# Designing a binder for a restriction endonuclease, one change at a time

The target is a restriction endonuclease from Streptomycetaceae, or possibly one domain of it. Enzymes of this class cut DNA at particular sequences.

Target sequence: MIGAHKVQRDPEDLLGTQSSRDRGPYEALVSAVLAWKSSHLDDCDHEQIALQMTAHARDLACDVHHHALLLPDHDGRRALAEVVLGDAERILAEPVEATAACVQDRARLIRALYARLDRLTAAFAPPA

The binder is a 78-residue helical miniprotein.

Starting design: SPLFSTEKVKSILEELAEKNPRLEELAREVIDLIEEKRGSPSFKREVARIMAAFEKYLKKVSPRYVGLLRRAKRSLMA

In silico complex, binder last:
Amino acid sequence: MIGAHKVQRDPEDLLGTQSSRDRGPYEALVSAVLAWKSSHLDDCDHEQIALQMTAHARDLACDVHHHALLLPDHDGRRALAEVVLGDAERILAEPVEATAACVQDRARLIRALYARLDRLTAAFAPPA
Amino acid sequence: SPLFSTEKVKSILEELAEKNPRLEELAREVIDLIEEKRGSPSFKREVARIMAAFEKYLKKVSPRYVGLLRRAKRSLMA
């Protein structure tokens, strides 16, 4: 059977990004996953994507946590980061499932973590 | 869940932003967090968690607005 494995099915090329420095590819993956009306991937593909997203979400949550600690403990940006970090703890504590819903939960989490990281790193700029 | 409860919550957060300019950006970020949760199977529960955390924050930094926020939280329960 033709073709699909040689271009689209290299897991390291598609899923090989390991850090928050590879943000563009992860944001593209998150956008694609969240656009699903129904997924035509098999269970193995769902599980593999969910595992990759879980690892990335953990790294990203660590970055968010470290940046939040640079702010005073009553700063609103830190308070909102702590909300999303609580979400990360709850979501990532659950076993990975081979379902589109599991992948989409992790995608929403990654998007929320990037949004928090952006707000936290803007803390080094003076308020406008 | 109630059809318009999250719109009432967002309206109350916008009222907070108008009443206290120092909280305007944070209130809008809370609205953005709520919108990020849209599509989640547990949307109402997640919004309730966000609002509980924001109330805890307001109790600490601007307690005069806690009553306004509790009105928003009641709309989630209707």

Structures and outcomes here all come from a computer model; they are plausible, but nobody has tested them at the bench.

The binder meets the target mainly through two helices. On helix 2, L26, V30 and L33 rest against the target's L80, with L26 also touching G76. On the same helix, E29 forms salt bridges with the target's R116 and R119, and K37 forms one with D87. On helix 3, Y57 lies over D75, G76 and A79 and hydrogen-bonds to the backbone of G76, while K60 reaches the backbone of D73. R49 sits against R90, a residue of like charge.

Each variant is compared with the current lead, and replaces it only if predicted to be better.

## K37R with P41G

K37, on helix 2, holds a salt bridge with the target's D87. P41, in the loop after that helix, lightly touches D105 and R108. Is the pair predicted to be favourable or unfavourable for binding?

Neither; it looks neutral, and the current lead stays. R37 keeps the salt bridge with D87, while G41 has no steady contact. Arginine and lysine are both positively charged, which probably explains why the swap is tolerated.

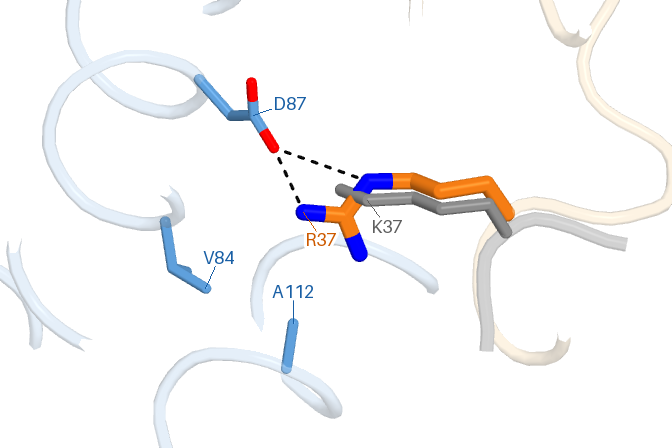
K37R in close-up, with the old side chain gray, the new one orange, and the target's V84, D87 and A112 in blue. Here and below, any dashes link polar atoms that lie close in one sampled model; the description keeps to bonds found in a majority of the models.

## L3G with S75V

L3 lies in a loop near the start of the binder and S75 on helix 4. Neither steadily touches the target. In which direction does the pair push predicted binding?

Downward, and the lead is unchanged. The new residues make no steady contact either, but Y57 loses its contact with A79. How such distant changes would cause that is not clear from the contacts.

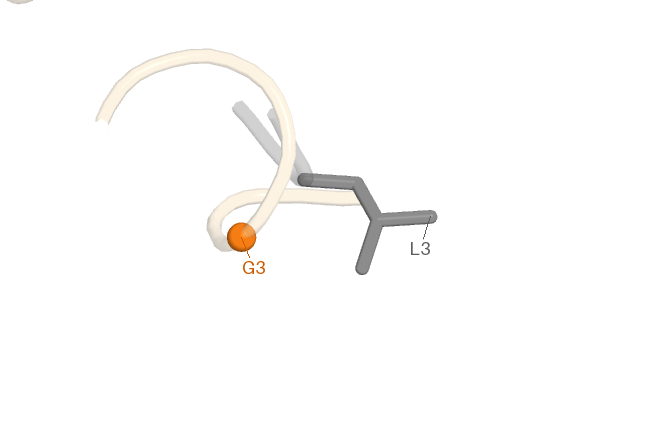
L3G in close-up, with the earlier binder laid onto the new pose; no target residue is close enough to be drawn.

## E29D

E29 sits mid-helix 2, resting on L80 and R119 and forming salt bridges with R116 and R119. Aspartate carries the same charge on a shorter side chain. Suppose it were present: would this become a poorer binder?

No, a better one by prediction, so D29 is carried forward. It keeps every contact that E29 made. The shorter acid may simply fit better here, but the contacts themselves don't show why.

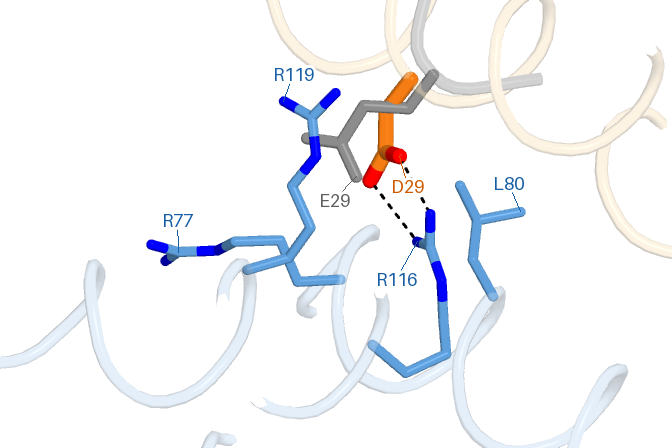
E29D in close-up, with the target's R77, L80, R116 and R119.

## L26F with P41V

L26 rests on G76 and L80 from helix 2; P41 still lightly touches D105 and R108. Is the pair predicted to be affinity-enhancing, affinity-reducing or affinity-neutral?

Strongly affinity-reducing, so the lead keeps L26 and P41. F26 still touches G76 and L80, but V41 has no steady contact and Y57 loses its hydrogen bond to the backbone of G76. Phenylalanine's larger ring may disturb the neighbouring fit, though the two changes can't be separated.

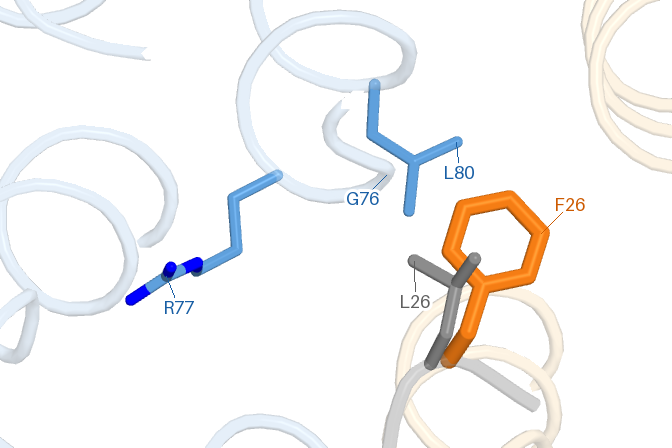
L26F in close-up, with the target's G76, R77 and L80.

## D29E with S40E

This variant restores glutamate at position 29, where D29 contacts L80 and R119 and pairs with R116 and R119. It also changes S40, a loop residue that grazes R108. Is it predicted to bind worse than the current lead?

Yes, much worse, and the lead stands. E40 rests on R108, but E29 keeps only the salt bridge with R116, and Y57 and K60 lose their hydrogen bonds to the backbones of G76 and D73. An added acid beside an arginine sounds helpful, yet any gain there doesn't appear to offset these losses.

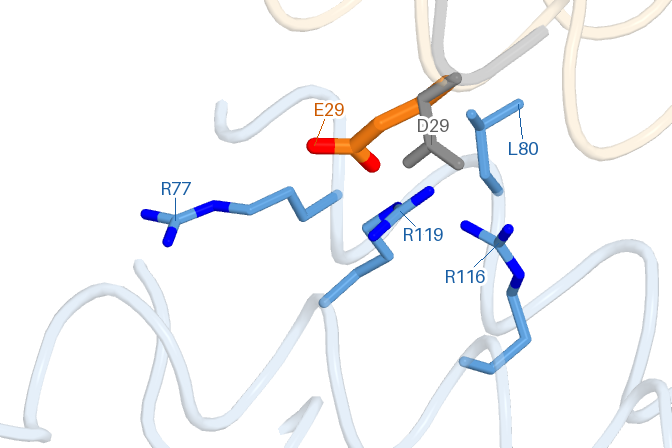
D29E in close-up, with the target's R77, L80, R116 and R119.

## V30Q with K37H

V30 rests on L80, and K37 pairs with D87; both are on helix 2. For predicted binding, is the pair an upgrade or a downgrade?

A steep downgrade, so both original residues remain. The model finds no reliable placement for this variant, so its contacts can't be read. One likely factor is polarity: glutamine is a poorer match than valine for a leucine surface. Histidine's share of the loss is unknown.

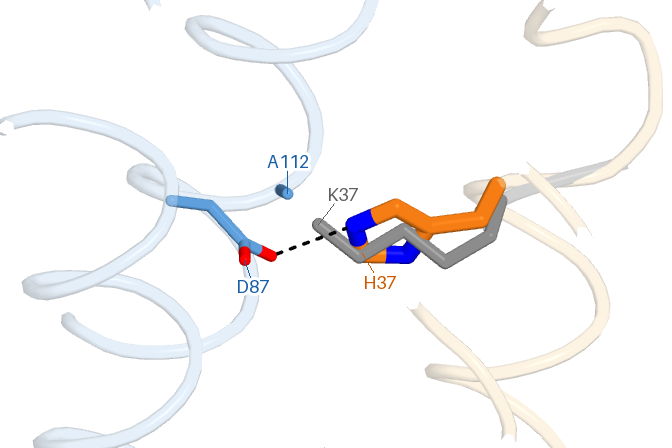
K37H in close-up, with the target's D87 and A112.

## S40L

S40 only grazes R108 from its loop. Leucine is larger and apolar. Is this change, on its own, predicted to be favourable or unfavourable?

Neither; it looks neutral, and S40 stays. L40 rests more fully on R108, but the extra contact seems to bring little, perhaps because an apolar side chain can't pair with arginine's charge.

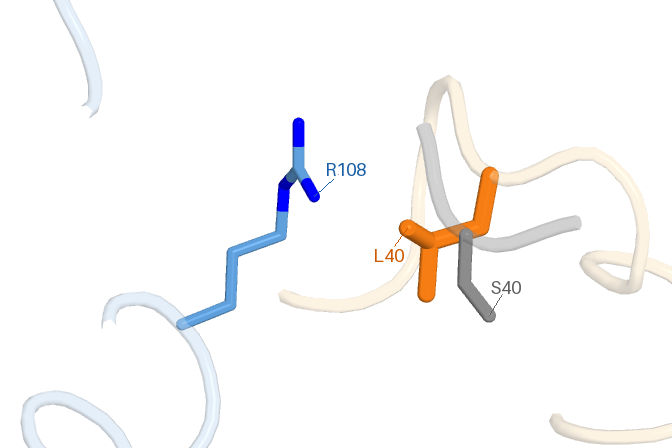
S40L in close-up, with the target's R108.

## A53E

A53, on helix 3, makes slight contact with V83. Glutamate is longer and negatively charged. Which way does it push predicted binding?

Downward, so A53 stays. E53 makes fuller contact with V83, and S40 now rests on R108, yet the variant still loses ground. Placing a charge against an apolar valine is a likely reason.

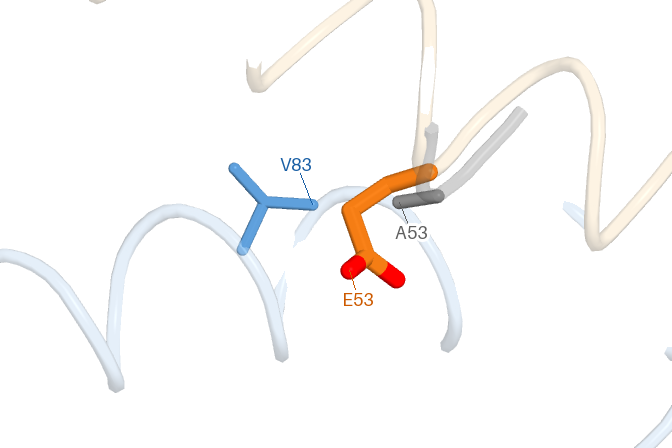
A53E in close-up, with the target's V83.

## L33R with P41I

L33, on helix 2, lightly touches L80, V84 and R116 in the current lead. P41 grazes D105 and R108. With both changed, would the design be expected to become a poorer binder?

Yes, a far poorer one, and the lead is kept. The variant has no dependable modelled pose. Arginine brings positive charge to a spot beside the target's own R116, which may contribute, but P41I is also present.

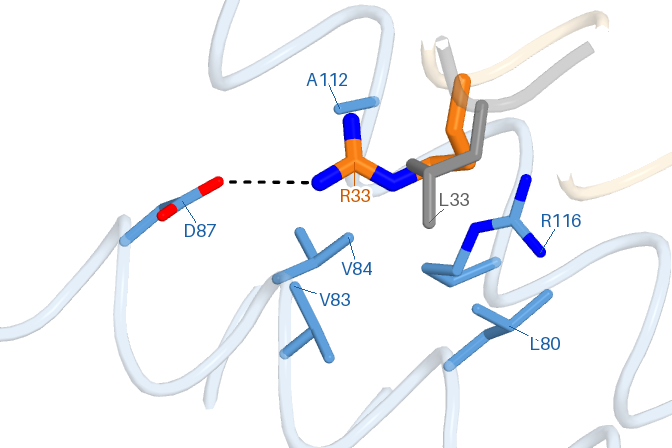
L33R in close-up, with the target's L80, V83, V84, D87, A112 and R116.

## N20A with A48L

N20 is in a loop before helix 2, and A48 is on helix 3. Neither has a steady target contact. How would you categorise the pair: affinity-enhancing, affinity-reducing or affinity-neutral?

Affinity-enhancing, by prediction, and both changes join the lead. A20 and L48 make no steady target contact either, so the interface doesn't explain the gain. An effect within the binder itself is possible, but the contacts can't confirm it.

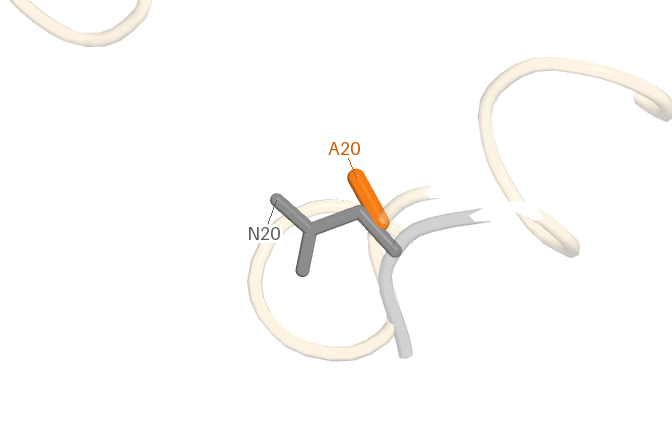
N20A in close-up; no target residue is close enough to be drawn.

## S5I with S40L

S5, in a loop near the start of the binder, has no steady target contact; S40 still grazes R108. Is this variant predicted to be worse than the current lead?

Yes, worse, and neither change is kept. L40 rests on R108 and L33 gains contact with R116, but the backbone of E36 loses its hydrogen bond to R111. S40L alone looked neutral in an earlier lead, which casts some suspicion on S5I without proving it.

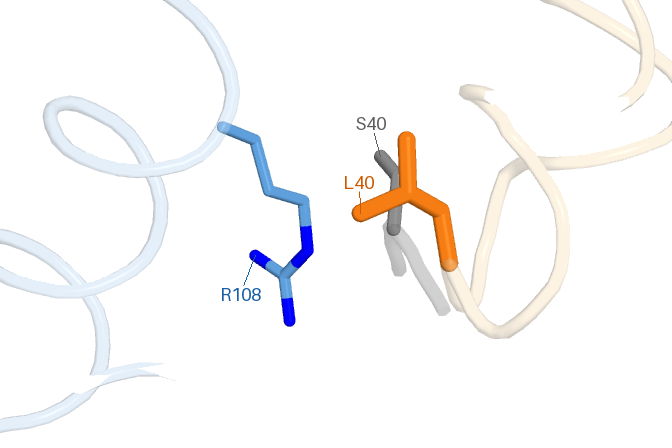
S40L in close-up, in the variant that also carries S5I, with the target's R108.

## E36N with A53S

E36, near the end of helix 2, has a backbone hydrogen bond to R111. A53 makes slight contact with V83. Is the pair a predicted upgrade or downgrade?

An upgrade, and both changes are carried forward. N36 keeps the backbone hydrogen bond, while its side chain adds hydrogen bonds to R111 and to the backbone of R108 and rests on A112. S53 touches V83 as lightly as A53 did. D29 gains contact with R116, though D32 loses a salt bridge with R119. Asparagine's polar amide probably helps, but the pair was never split.

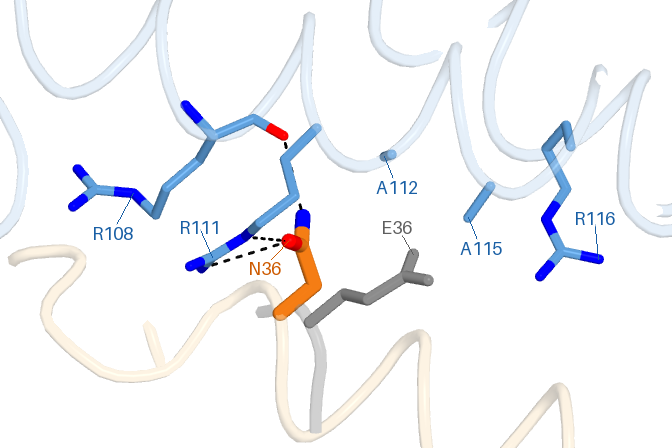
E36N in close-up, with the target's R108, R111, A112, A115 and R116.

## R49Q with Y57L

R49 rests on R90 despite their like charges. Y57 covers D75, G76 and A79 and hydrogen-bonds to the backbones of H74 and G76. Both are on helix 3. Is changing them together predicted to be favourable or unfavourable?

Unfavourable, so both stay. Q49 has no steady contact, and L57 keeps only A79, although L33 gains contact with R116. Leucine has no hydroxyl with which to replace tyrosine's hydrogen bonds, a likely part of the loss.

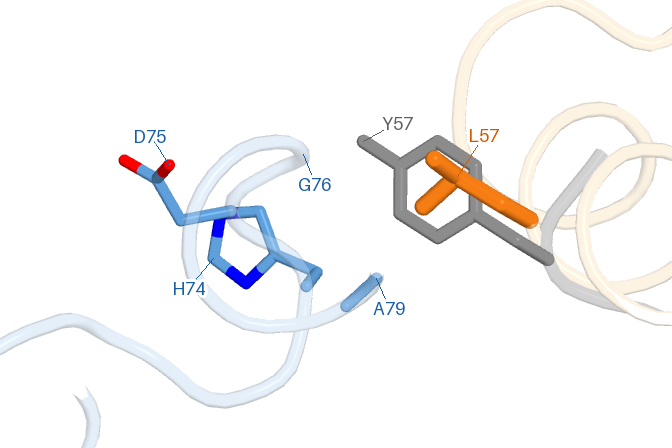
Y57L in close-up, with the target's H74, D75, G76 and A79.

## V30Y

V30 rests on L80 from helix 2. Tyrosine is much larger, aromatic and carries a hydroxyl. In which direction does it push predicted binding?

Nowhere; it stays level, and V30 is retained. Y30 still rests on L80. E25 gains contact with R119, and L33 trades L80 for V84, while N36 loses its backbone hydrogen bond to R111. These shifts may roughly cancel.

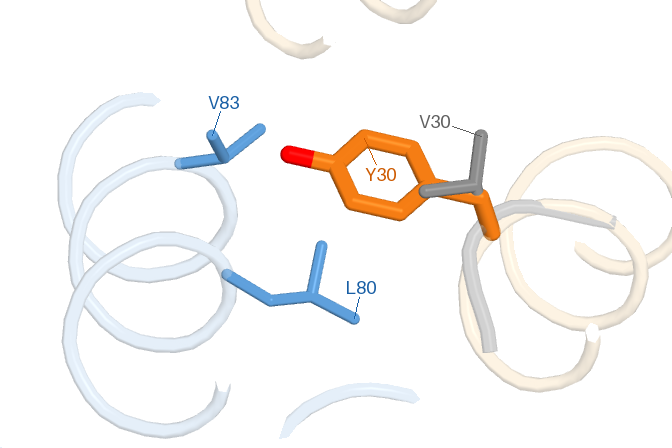
V30Y in close-up, with the target's L80 and V83.

## L26K with L33F

L26 rests on G76 and L80, and L33 on L80. Suppose lysine and phenylalanine took their places: would the predicted binder be poorer?

Yes, far poorer, and both leucines stay. The modelled pose is too uncertain to read contacts from. Lysine's charge is a poor match for the apolar surface around L80, though L33F may also share the blame.

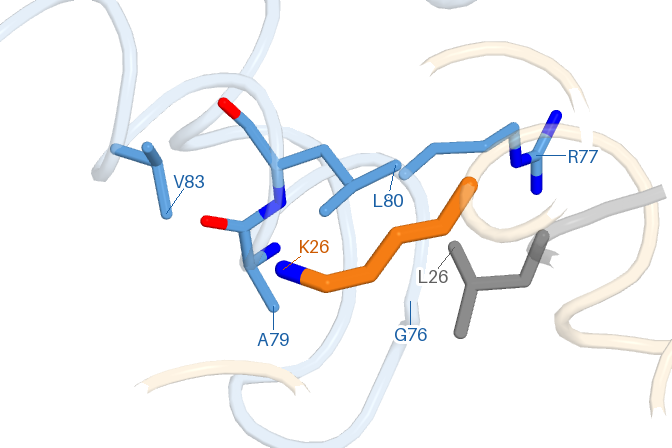
L26K in close-up, laid onto the earlier design's pose, with the target's G76, R77, A79, L80 and V83.

## N36S with Y57N

N36 hydrogen-bonds to R111 and to the backbone of R108, and rests on A112. Y57 covers D75, G76 and A79, with hydrogen bonds to the backbones of H74 and G76. Is the double change predicted to enhance, reduce or leave affinity alone?

It reduces it, by a wide margin, so the lead is unchanged. S36 only skims A112, while N57 keeps A79 and the bond to H74's backbone. D32 regains a salt bridge with R119 and L33 reaches V84, but D29 loses contact with R116. Both new side chains are smaller, which probably costs contact at each site.

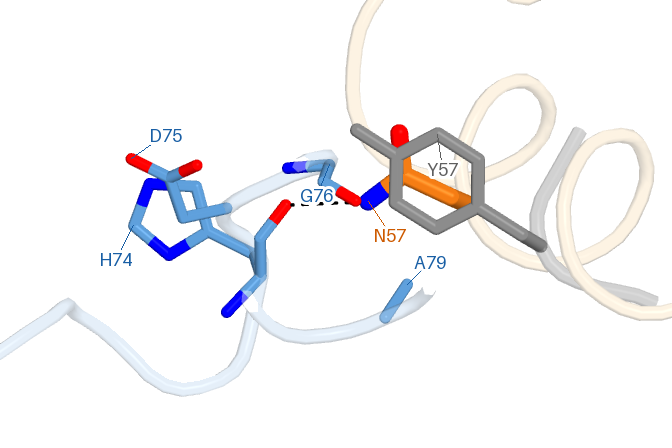
Y57N in close-up, with the target's H74, D75, G76 and A79.

## D29E

D29 now rests on L80, R116 and R119, with salt bridges to both arginines. Here glutamate returns alone. Is it predicted to be worse than the current lead?

No, they're comparable, and D29 stays. E29 keeps both salt bridges, losing only its packing against R116. The shared negative charge likely matters more here than the difference in length.

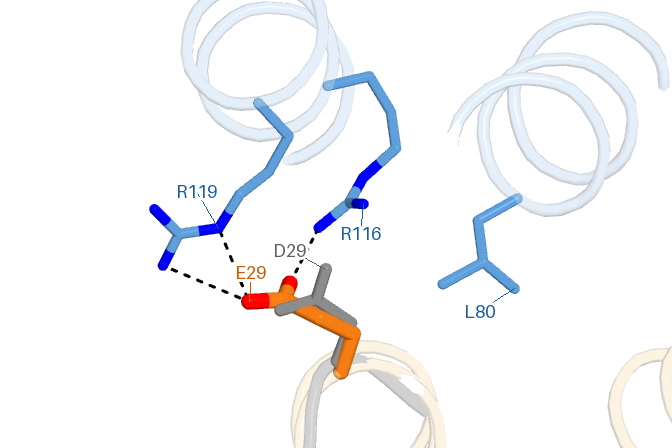
D29E in close-up, with the target's L80, R116 and R119.

## D29W

The same D29, with its contacts to L80, R116 and R119 and its two salt bridges, is replaced by a bulky, uncharged aromatic. Is that a predicted upgrade or downgrade?

A severe downgrade, and D29 remains. The model can't place this variant reliably. Tryptophan has no negative charge to pair with the two arginines, which is the likeliest reason.

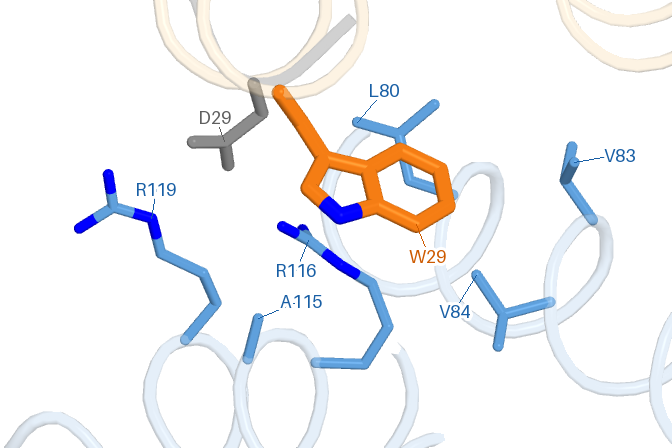
D29W in close-up, laid onto the earlier design's pose, with the target's L80, V83, V84, A115, R116 and R119.

## The best design

The overall best is the lead that emerged from E36N with A53S. It differs from the starting design by N20A, E29D, E36N, A48L and A53S, and is predicted to bind far better.

Final design: SPLFSTEKVKSILEELAEKAPRLEELARDVIDLIENKRGSPSFKREVLRIMASFEKYLKKVSPRYVGLLRRAKRSLMA

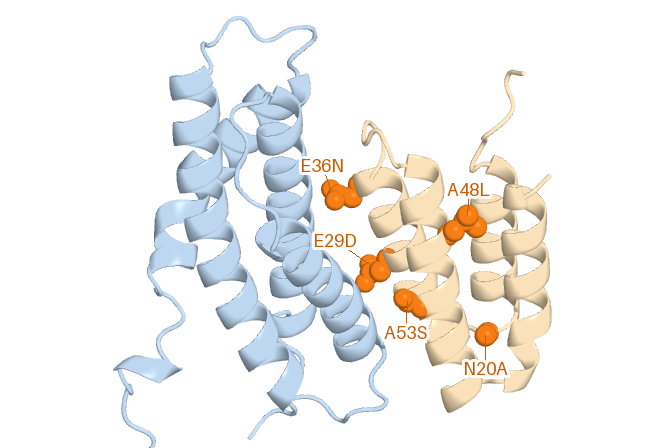
The whole final complex, with the target pale blue, the binder pale orange, and the side chains that differ from the start shown as orange spheres.

## What this target wants from a binder

The predictions favor an apolar strip on helix 2 facing the target's L80. Leucine at 26 and 33 is the safe choice: every replacement tried fell in a sharply worse variant, though always alongside another change. Position 30 accepts valine or tyrosine; glutamine appeared only in a failing pair.

Beside that strip, position 29 needs a negative charge for R116 and R119. Aspartate was better at first, glutamate later proved comparable, and tryptophan was severely damaging on its own. At 37, a positive charge suits D87: arginine was tolerated, while histidine appeared only in a poor pair.

Asparagine at 36 looks well suited to R108 and R111, though its gain came with A53S. At 53, keep the side chain small and uncharged, since glutamate alone was unfavourable. At 57, tyrosine is the best supported choice for the loop around H74 and G76; leucine and asparagine both lost contacts, in variants with a second change.

Finally, more contact is not always better, as S40L and A53E show. And N20A with A48L suggests that positions away from the interface can matter too, even when the contacts can't say why.